Side-chain swaps in a minibinder against a HEPN domain protein

The binder covers a largely helical surface where a tryptophan and a methionine lie among charged and polar side chains. This surface belongs to a HEPN domain-containing protein from unclassified Candidatus Micrarchaeota, and the sequence shown may be just one domain of it.

Target sequence: MKRNLSDLLRDNEVKAVKPDEEQAKDCIAVAERDLKASLANLKMGEFDWAFAVAYNAMIQATRALMLAEGYAPVGEAHHKAVVDYAWMKLGASAEGEAEFFEHARKKRHHVVYDKAGTVTRREAEEALTHATKLVAAIKNKLKR

Starting minibinder, 64 residues: DLAAFVRRNPGDPDLTLRALRERARRGLAGPLQREMARALARGDLGEAVYYFFAYEREERRRRQ

Folding the sequences together gives this model.
Amino acid sequence: MKRNLSDLLRDNEVKAVKPDEEQAKDCIAVAERDLKASLANLKMGEFDWAFAVAYNAMIQATRALMLAEGYAPVGEAHHKAVVDYAWMKLGASAEGEAEFFEHARKKRHHVVYDKAGTVTRREAEEALTHATKLVAAIKNKLKR
Amino acid sequence: DLAAFVRRNPGDPDLTLRALRERARRGLAGPLQREMARALARGDLGEAVYYFFAYEREERRRRQ
């Protein structure tokens, strides 16, 4: 079940901040460099890192949208809040990409805390494909 | 073994950043390590890790 903005604010997982277009542009630039770095690691056969970097691109792009709209994630649960924000804002127009983002969050948690070395080439490729589409969807929403 | 450490910690960017920054402080030789250092200065961990792995592979070839 995906929470709405009121839930995230009430639970102190997202906070209102002054909208910041310049910081949003910086986060998009990071996301775009991450997409390139993910592809480079994928081609070199470093699938765990290709996956992790593609996931970070999704995080950074969604942070850009949040900052442009006057919000920022708070505290230790910030990845989940970022994913829920993406669902809330993109679910109608980019549902597949938002859905994959939650899957990637769970997979990344597994890789970090349970077992490194389990990401396949196919999984890394899929992550990069979805991250590329999510970044594009967010850039479109920001009217860049 | 730094390469093994970096490879097994893809989800801990803070530990990886610190390890790569420590490596860069001990000396940089050649273009791949300089590119790694530039990526680290921008906070571009994915790019830094790519250049680190590329450097490690090049060094392994040279010693064999």
């Amino acid at each position: 079940m995906k929470r709405n903005l009121s839930d995230l604010l009430r639970d102190n997982e997202v906070k209102a901040v002054k909208p910041d277009e310049e910081q949003a542009k910086d986060c998009i630039a990071v996301a775009e460099r991450d997409l390139k770095a993910s592809l480079a690691n994928l081609k070199m056969g470093e699938f765990d890192w290709a996956f992790a970097v593609a996931y970070n691109a999704m995080i950074q792009a969604t942070r850009a949208l949040m900052l442009a709209e006057g919000y920022a994630p708070v505290g230790e649960a910030h990845h989940k809040a970022v994913v829920d924000y993406a669902w809330m804002k993109l679910g109608a127009s980019a549902e597949g990409e938002a859905e994959f983002f939650e899957h990637a969050r769970k997979k990344r948690h597994h890789v970090v805390y349970d077992k490194a070395g389990t990401v396949t080439r196919r999984e890394a490729e899929e992550a990069l494909t979805h991250a590329t589409k999510l970044v594009a969807a967010i850039k479109n929403k920001l009217k860049r | 073994d730094l390469a093994a450490f970096v490879r097994r910690n893809p989800g801990d960017p803070d530990l990886t950043l610190r390890a790569l920054r420590e490596r860069a402080r001990r000396g940089l030789a050649g273009p791949l390590q300089r590119e790694m250092a530039r990526a680290l200065a921008r906070g571009d961990l994915g790019e830094a890790v790519y250049y680190f792995f590329a450097y490690e592979r090049e060094e392994r070839r040279r010693r064999q």

All structures and outcomes here are computed predictions, and none comes from an assay.

At the start, the binder meets target W49 with its first, second and fourth helices and the loop after the first helix. The fourth helix also lies against target M44 and E46. Each mutant is made from, and compared with, the best design so far, called the current lead.

The first swap, P10A, replaces a binder loop proline that rests against target D48, W49 and V111. The mutant ranks far lower, and the prediction cannot place it reliably on the target. Proline restricts the backbone, so alanine probably loosens the loop as well as offering less surface.

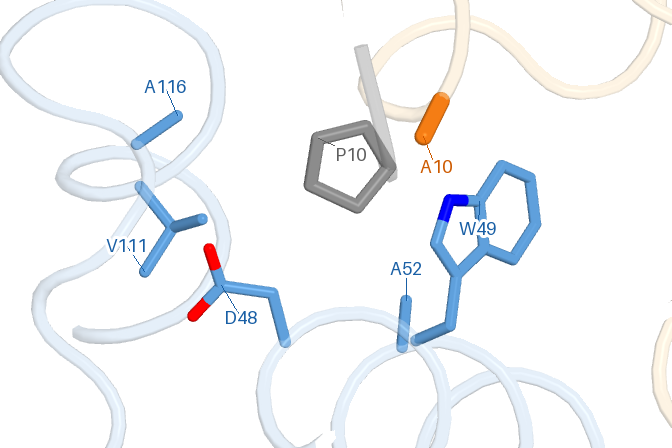
P10A near target D48, W49 and V111, with the old side chain gray, the new one orange and target residues blue. Dashes in these pictures mark polar contacts in a single prediction; a bond that most other predictions lack is treated as absent in the text.

Binder V6, in the first helix, touches target W49 and forms a backbone hydrogen bond with it. V6E is predicted to weaken binding greatly, and no dependable complex emerges. A likely cause is the cost of stripping water from a carboxylate to set it against a largely nonpolar ring.

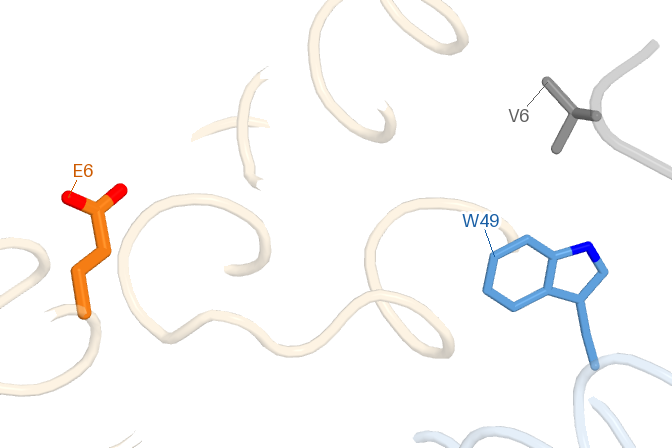
V6E beside target W49.

V49I adds a carbon to a valine in the binder's fourth helix that also leans on target W49. It comes out far behind, with its placement uncertain. Such a large response to a conservative swap suggests a fit with little spare room.

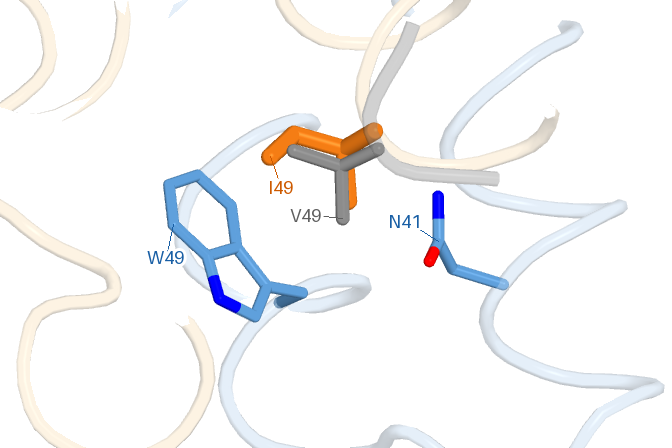
V49I with target N41 and W49.

A turn further along, binder F53 lies against target M44, E46 and W49. With F53P, the modelled interface deteriorates severely and has no trustworthy arrangement. Proline removes the aromatic ring and lacks the backbone NH that a helix uses for hydrogen bonding, so both packing and fold may suffer.

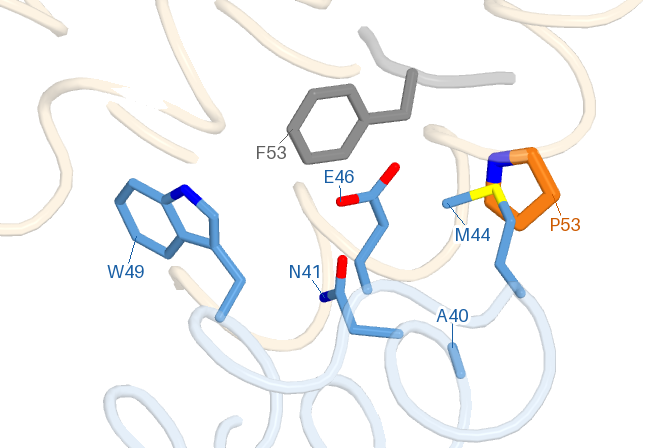
F53P among target M44, E46 and W49.

F53W offers the same target residues a larger, fused ring system. This mutant is predicted to bind much worse, and its position on the target is unresolved. Aromatic character is evidently not enough, perhaps because tryptophan is too bulky for the space.

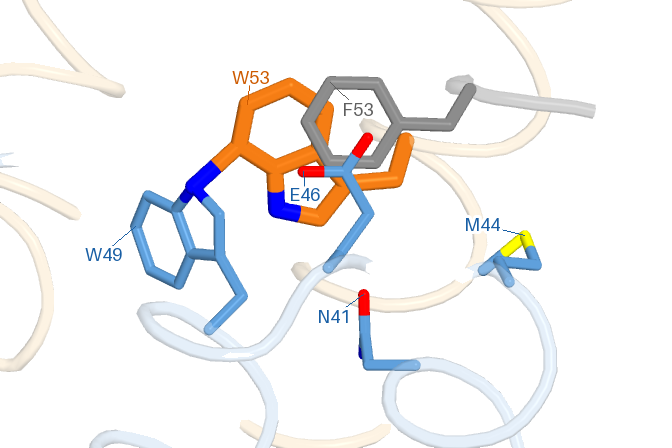
F53W facing target N41, M44, E46 and W49.

In the loop before the fourth helix, binder D44 touches target R33 and forms a salt bridge with it. D44Q ranks higher and becomes the current lead. Glutamine still touches R33 but gives up the charge pairing, so the contacts do not explain the gain. An exposed salt bridge can be worth little, since water already stabilizes both partners.

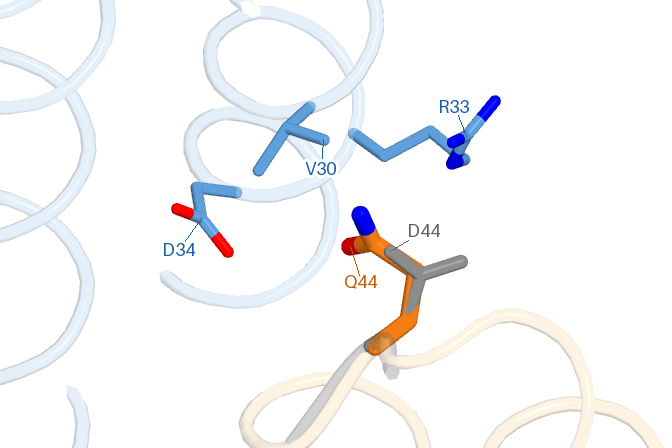
D44Q near target V30, R33 and D34.

F53Q puts a flexible amide where the binder's phenyl ring meets target M44, E46 and W49. It falls far behind in the prediction, without a credible bound position. Glutamine suits a helix, which points to the loss of the flat, rigid packing surface as the likelier problem.

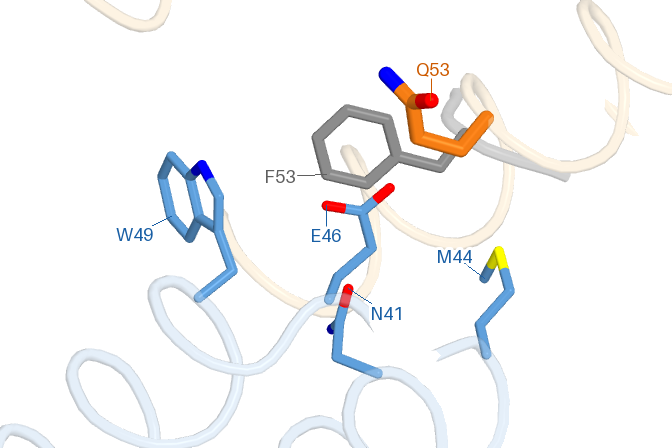
F53Q alongside target N41, M44, E46 and W49.

Y50H shrinks a ring on the binder's fourth helix that contacts target A40 and M44. The mutant ranks lower, so tyrosine stays. Histidine reaches the same residues, but being smaller and more polar, it may cover this nonpolar patch less well.

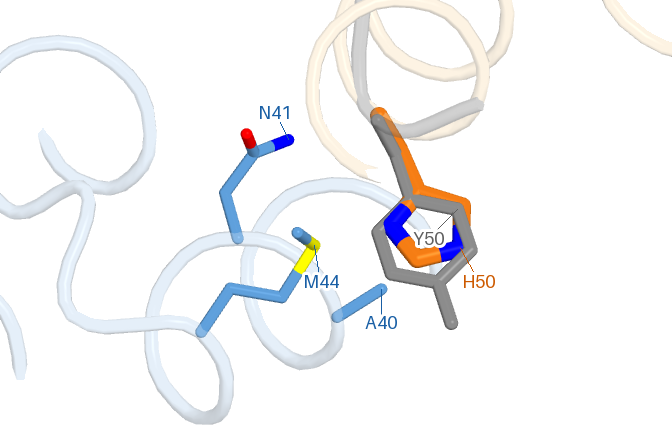
Y50H with target A40, N41 and M44.

Binder G11, in the first loop, has only a backbone hydrogen bond to target R108. G11F is predicted to strengthen binding greatly and joins D44Q in the current lead. The hydrogen bond survives, and the new ring nestles among target D48, F51, A52, R108, V111, V112 and V119, apparently filling a mostly nonpolar pocket that glycine leaves empty.

The binder also shifts on the target. Its G43 gains backbone hydrogen bonds to target N56 and Q60, and its L45 reaches target A52. In exchange, binder V6 loses its hydrogen bond to target W49, binder T16 leaves that tryptophan, and binder Q44 leaves target R33. The gain may reflect this new seating as well as the ring itself.

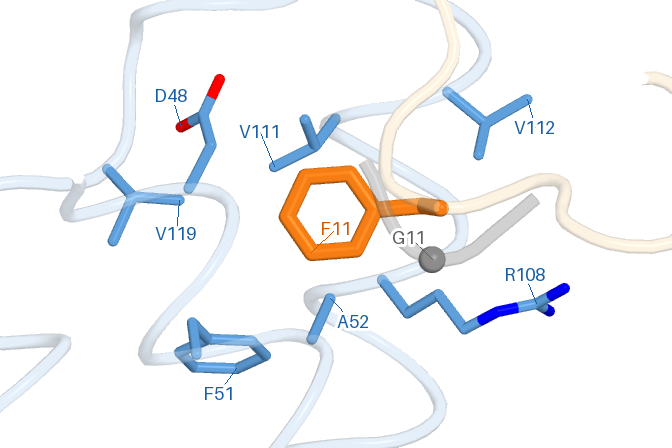
G11F among target D48, F51, A52, R108, V111, V112 and V119.

In the current lead, F52 on the binder's fourth helix rests against target W49. F52K ranks far lower and yields no reliable complex. Lysine presumably sacrifices ring-against-ring packing while bringing a charge into a nonpolar contact.

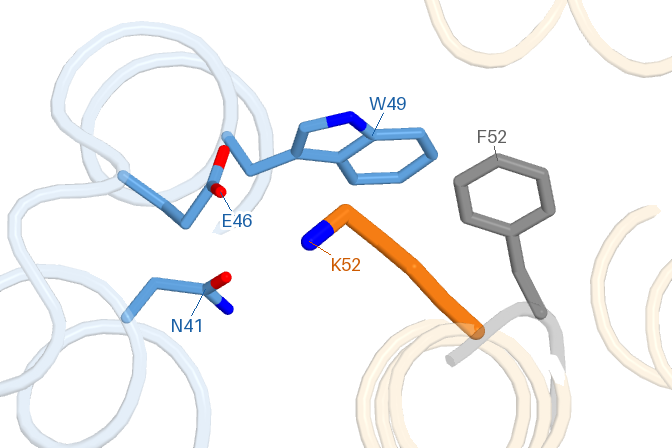
F52K near target N41, E46 and W49.

F53H alters the binder ring that now touches target N41 as well as M44, E46 and W49. The modelled interface improves, and the swap is carried forward. Histidine lets go of W49, stays against M44 and E46, and forms a hydrogen bond to N41. It seems to combine a compact, flat ring with a well-placed polar atom, although the earlier swaps here were made before the binder shifted.

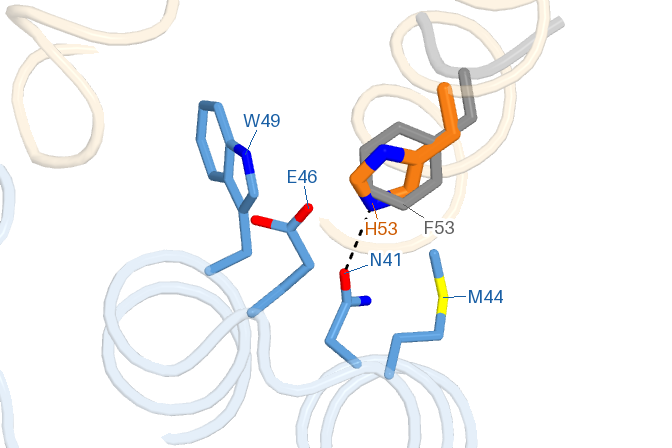
F53H with target N41, M44, E46 and W49.

H53R trades that histidine, with its bond to target N41 and its packing against M44 and E46, for a long, positive side chain. Predicted binding is much worse. Arginine touches E46 and forms a salt bridge with it but loses N41 and M44, and the new charge pair appears to be poor compensation for a fitted ring.

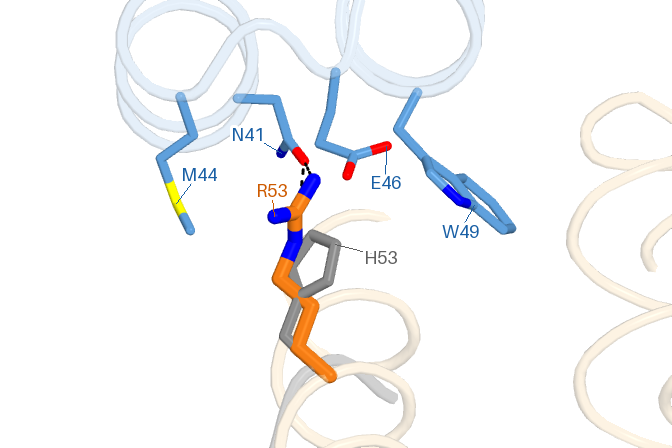
H53R beside target N41, M44, E46 and W49.

At the start of the fourth helix, binder L45 sits against target A52, V53 and N56. L45D comes out far behind, and the prediction settles on no clear placement. Short, charged aspartate is probably a poor match for the methyl groups of alanine and valine.

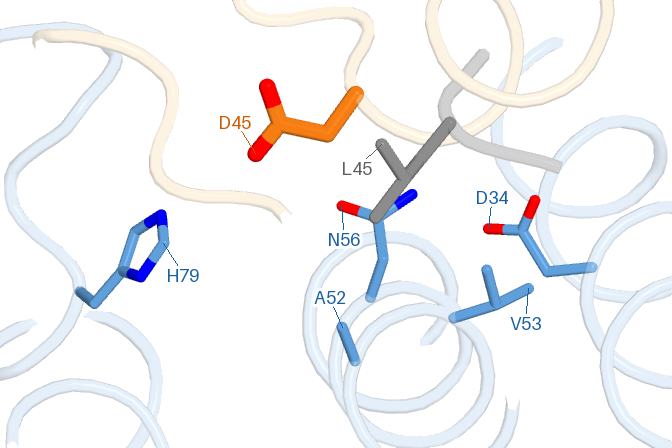
L45D near target D34, A52, V53 and N56.

F11H puts a smaller, more polar binder ring into the pocket lined by target F51, A52, V111 and their neighbours. It ranks about level with the current lead, which keeps phenylalanine. Histidine still touches target D48, F51, A52 and V111 and retains the backbone bond to R108. A new hydrogen bond to D48 may offset the packing lost against R108, V112 and V119.

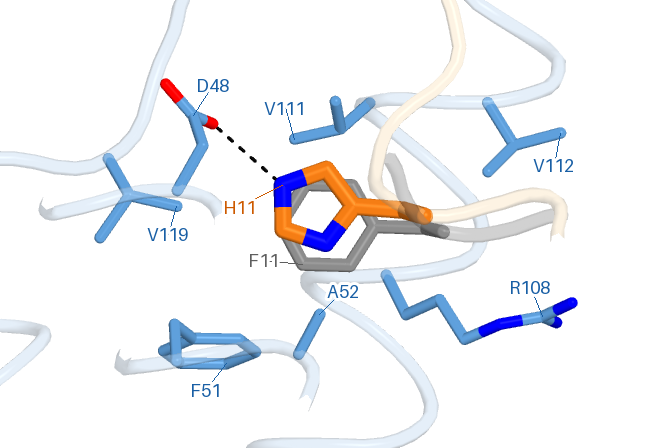
F11H among target D48, F51, A52, R108 and V111.

F11L replaces the same phenylalanine, which spans the pocket from target D48 to V119, with a branched aliphatic side chain. This mutant is predicted to bind worse. Leucine keeps the backbone bond but touches only target F51, A52 and R108. It seems to fill less of the pocket, with no added hydrogen bond to compensate as histidine has.

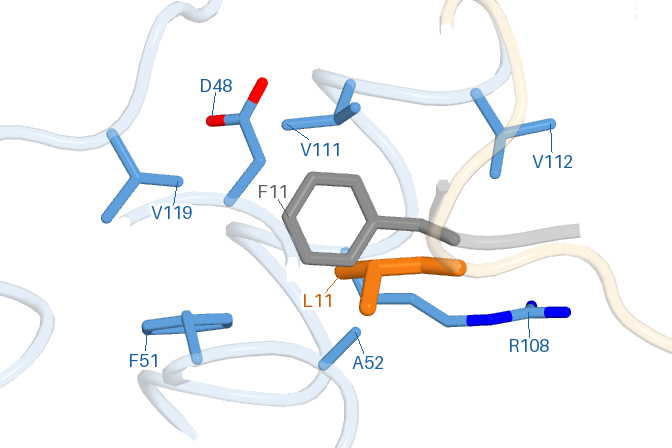
F11L with target F51, A52, R108, V111 and V119.

F52M exchanges the binder ring lying on target W49 for a flexible, nonpolar chain. The modelled interface deteriorates sharply. Methionine still touches W49, while binder P10 loses a contact with target A116. Taken with the lysine mutant, this suggests that the ring's shape matters beyond its being nonpolar.

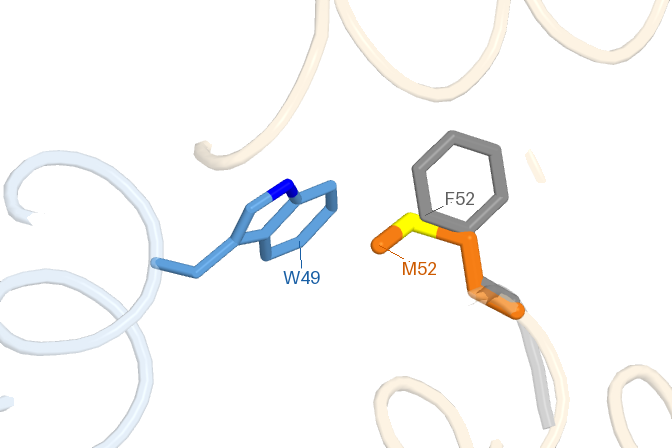
F52M beside target W49.

L45M places an unbranched side chain where the binder's leucine meets target A52, V53 and N56. Predicted binding is essentially unchanged, and leucine stays. Methionine keeps V53 and N56 and trades A52 for target W49, while binder E47 gains a salt bridge to target R33 but nears the like charge of target D34. The site appears to accept either nonpolar shape.

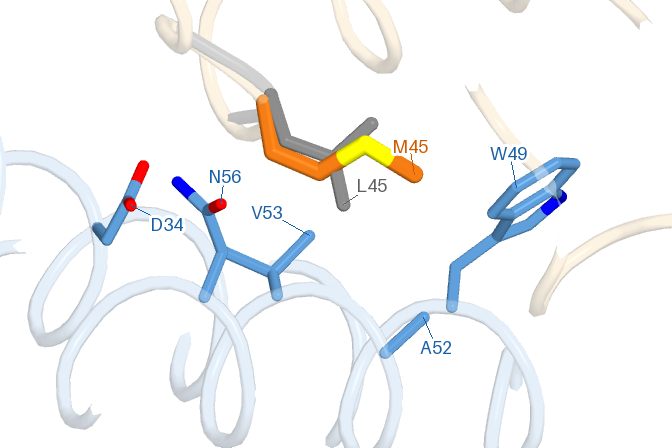
L45M near target W49, A52, V53 and N56.

R7D reverses the charge of a residue in the binder's first helix that forms a salt bridge with target E46. The mutant ranks far lower. Aspartate finds no lasting partner on the target, and binder P10 slips away from target A116. Arginine's reach and positive charge probably help hold this end of the binder in place.

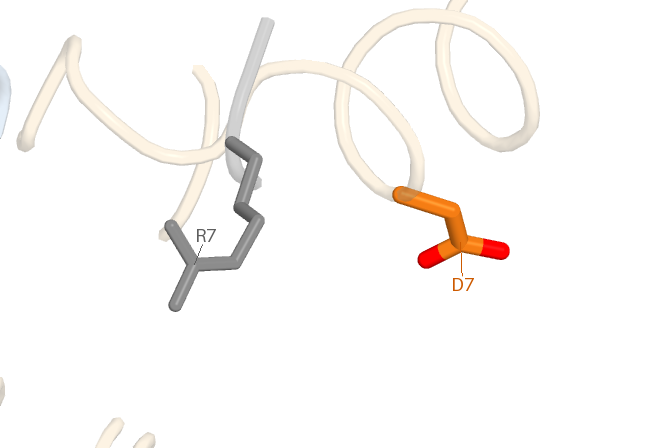
R7D, with the earlier binder superimposed on the mutant's position.

The best design overall is D44Q+G11F+F53H, which is predicted to bind far better than the start and has a confidently modelled interface.

Final sequence: DLAAFVRRNPFDPDLTLRALRERARRGLAGPLQREMARALARGQLGEAVYYFHAYEREERRRRQ

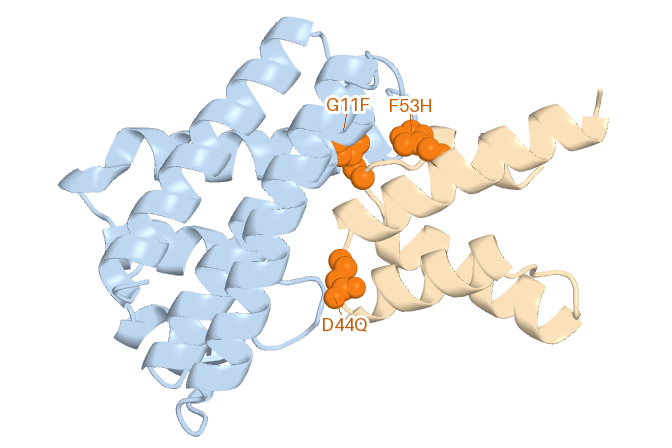
The whole final complex, with the target pale blue, the binder pale orange and the changed side chains as orange spheres.

Against this target, the predictions favor a binder that surrounds target W49 with closely fitted nonpolar side chains, here V6, P10, V49 and F52, and fills the pocket by target F51 and V111 with a ring at binder position 11, either phenylalanine or histidine. They prefer histidine at binder position 53, where it can bond to target N41, leucine or methionine at 45, and tyrosine over histidine at 50. Binder R7 is favored as a partner for target E46, whereas neutral glutamine outranks aspartate at binder position 44 and ends up against target V30. Backbone hydrogen bonds from binder G43 to target N56 and Q60, and from binder G46 to target D34, complete the modelled interface.

The predictions disfavor charges at the binder's nonpolar positions 6, 45 and 52, a negative charge at 7, extra bulk at 49, and the loss of proline at 10 or of the rings at 11 and 52. At binder position 53, they argue against proline, an oversized ring or a flexible chain in place of a compact aromatic ring.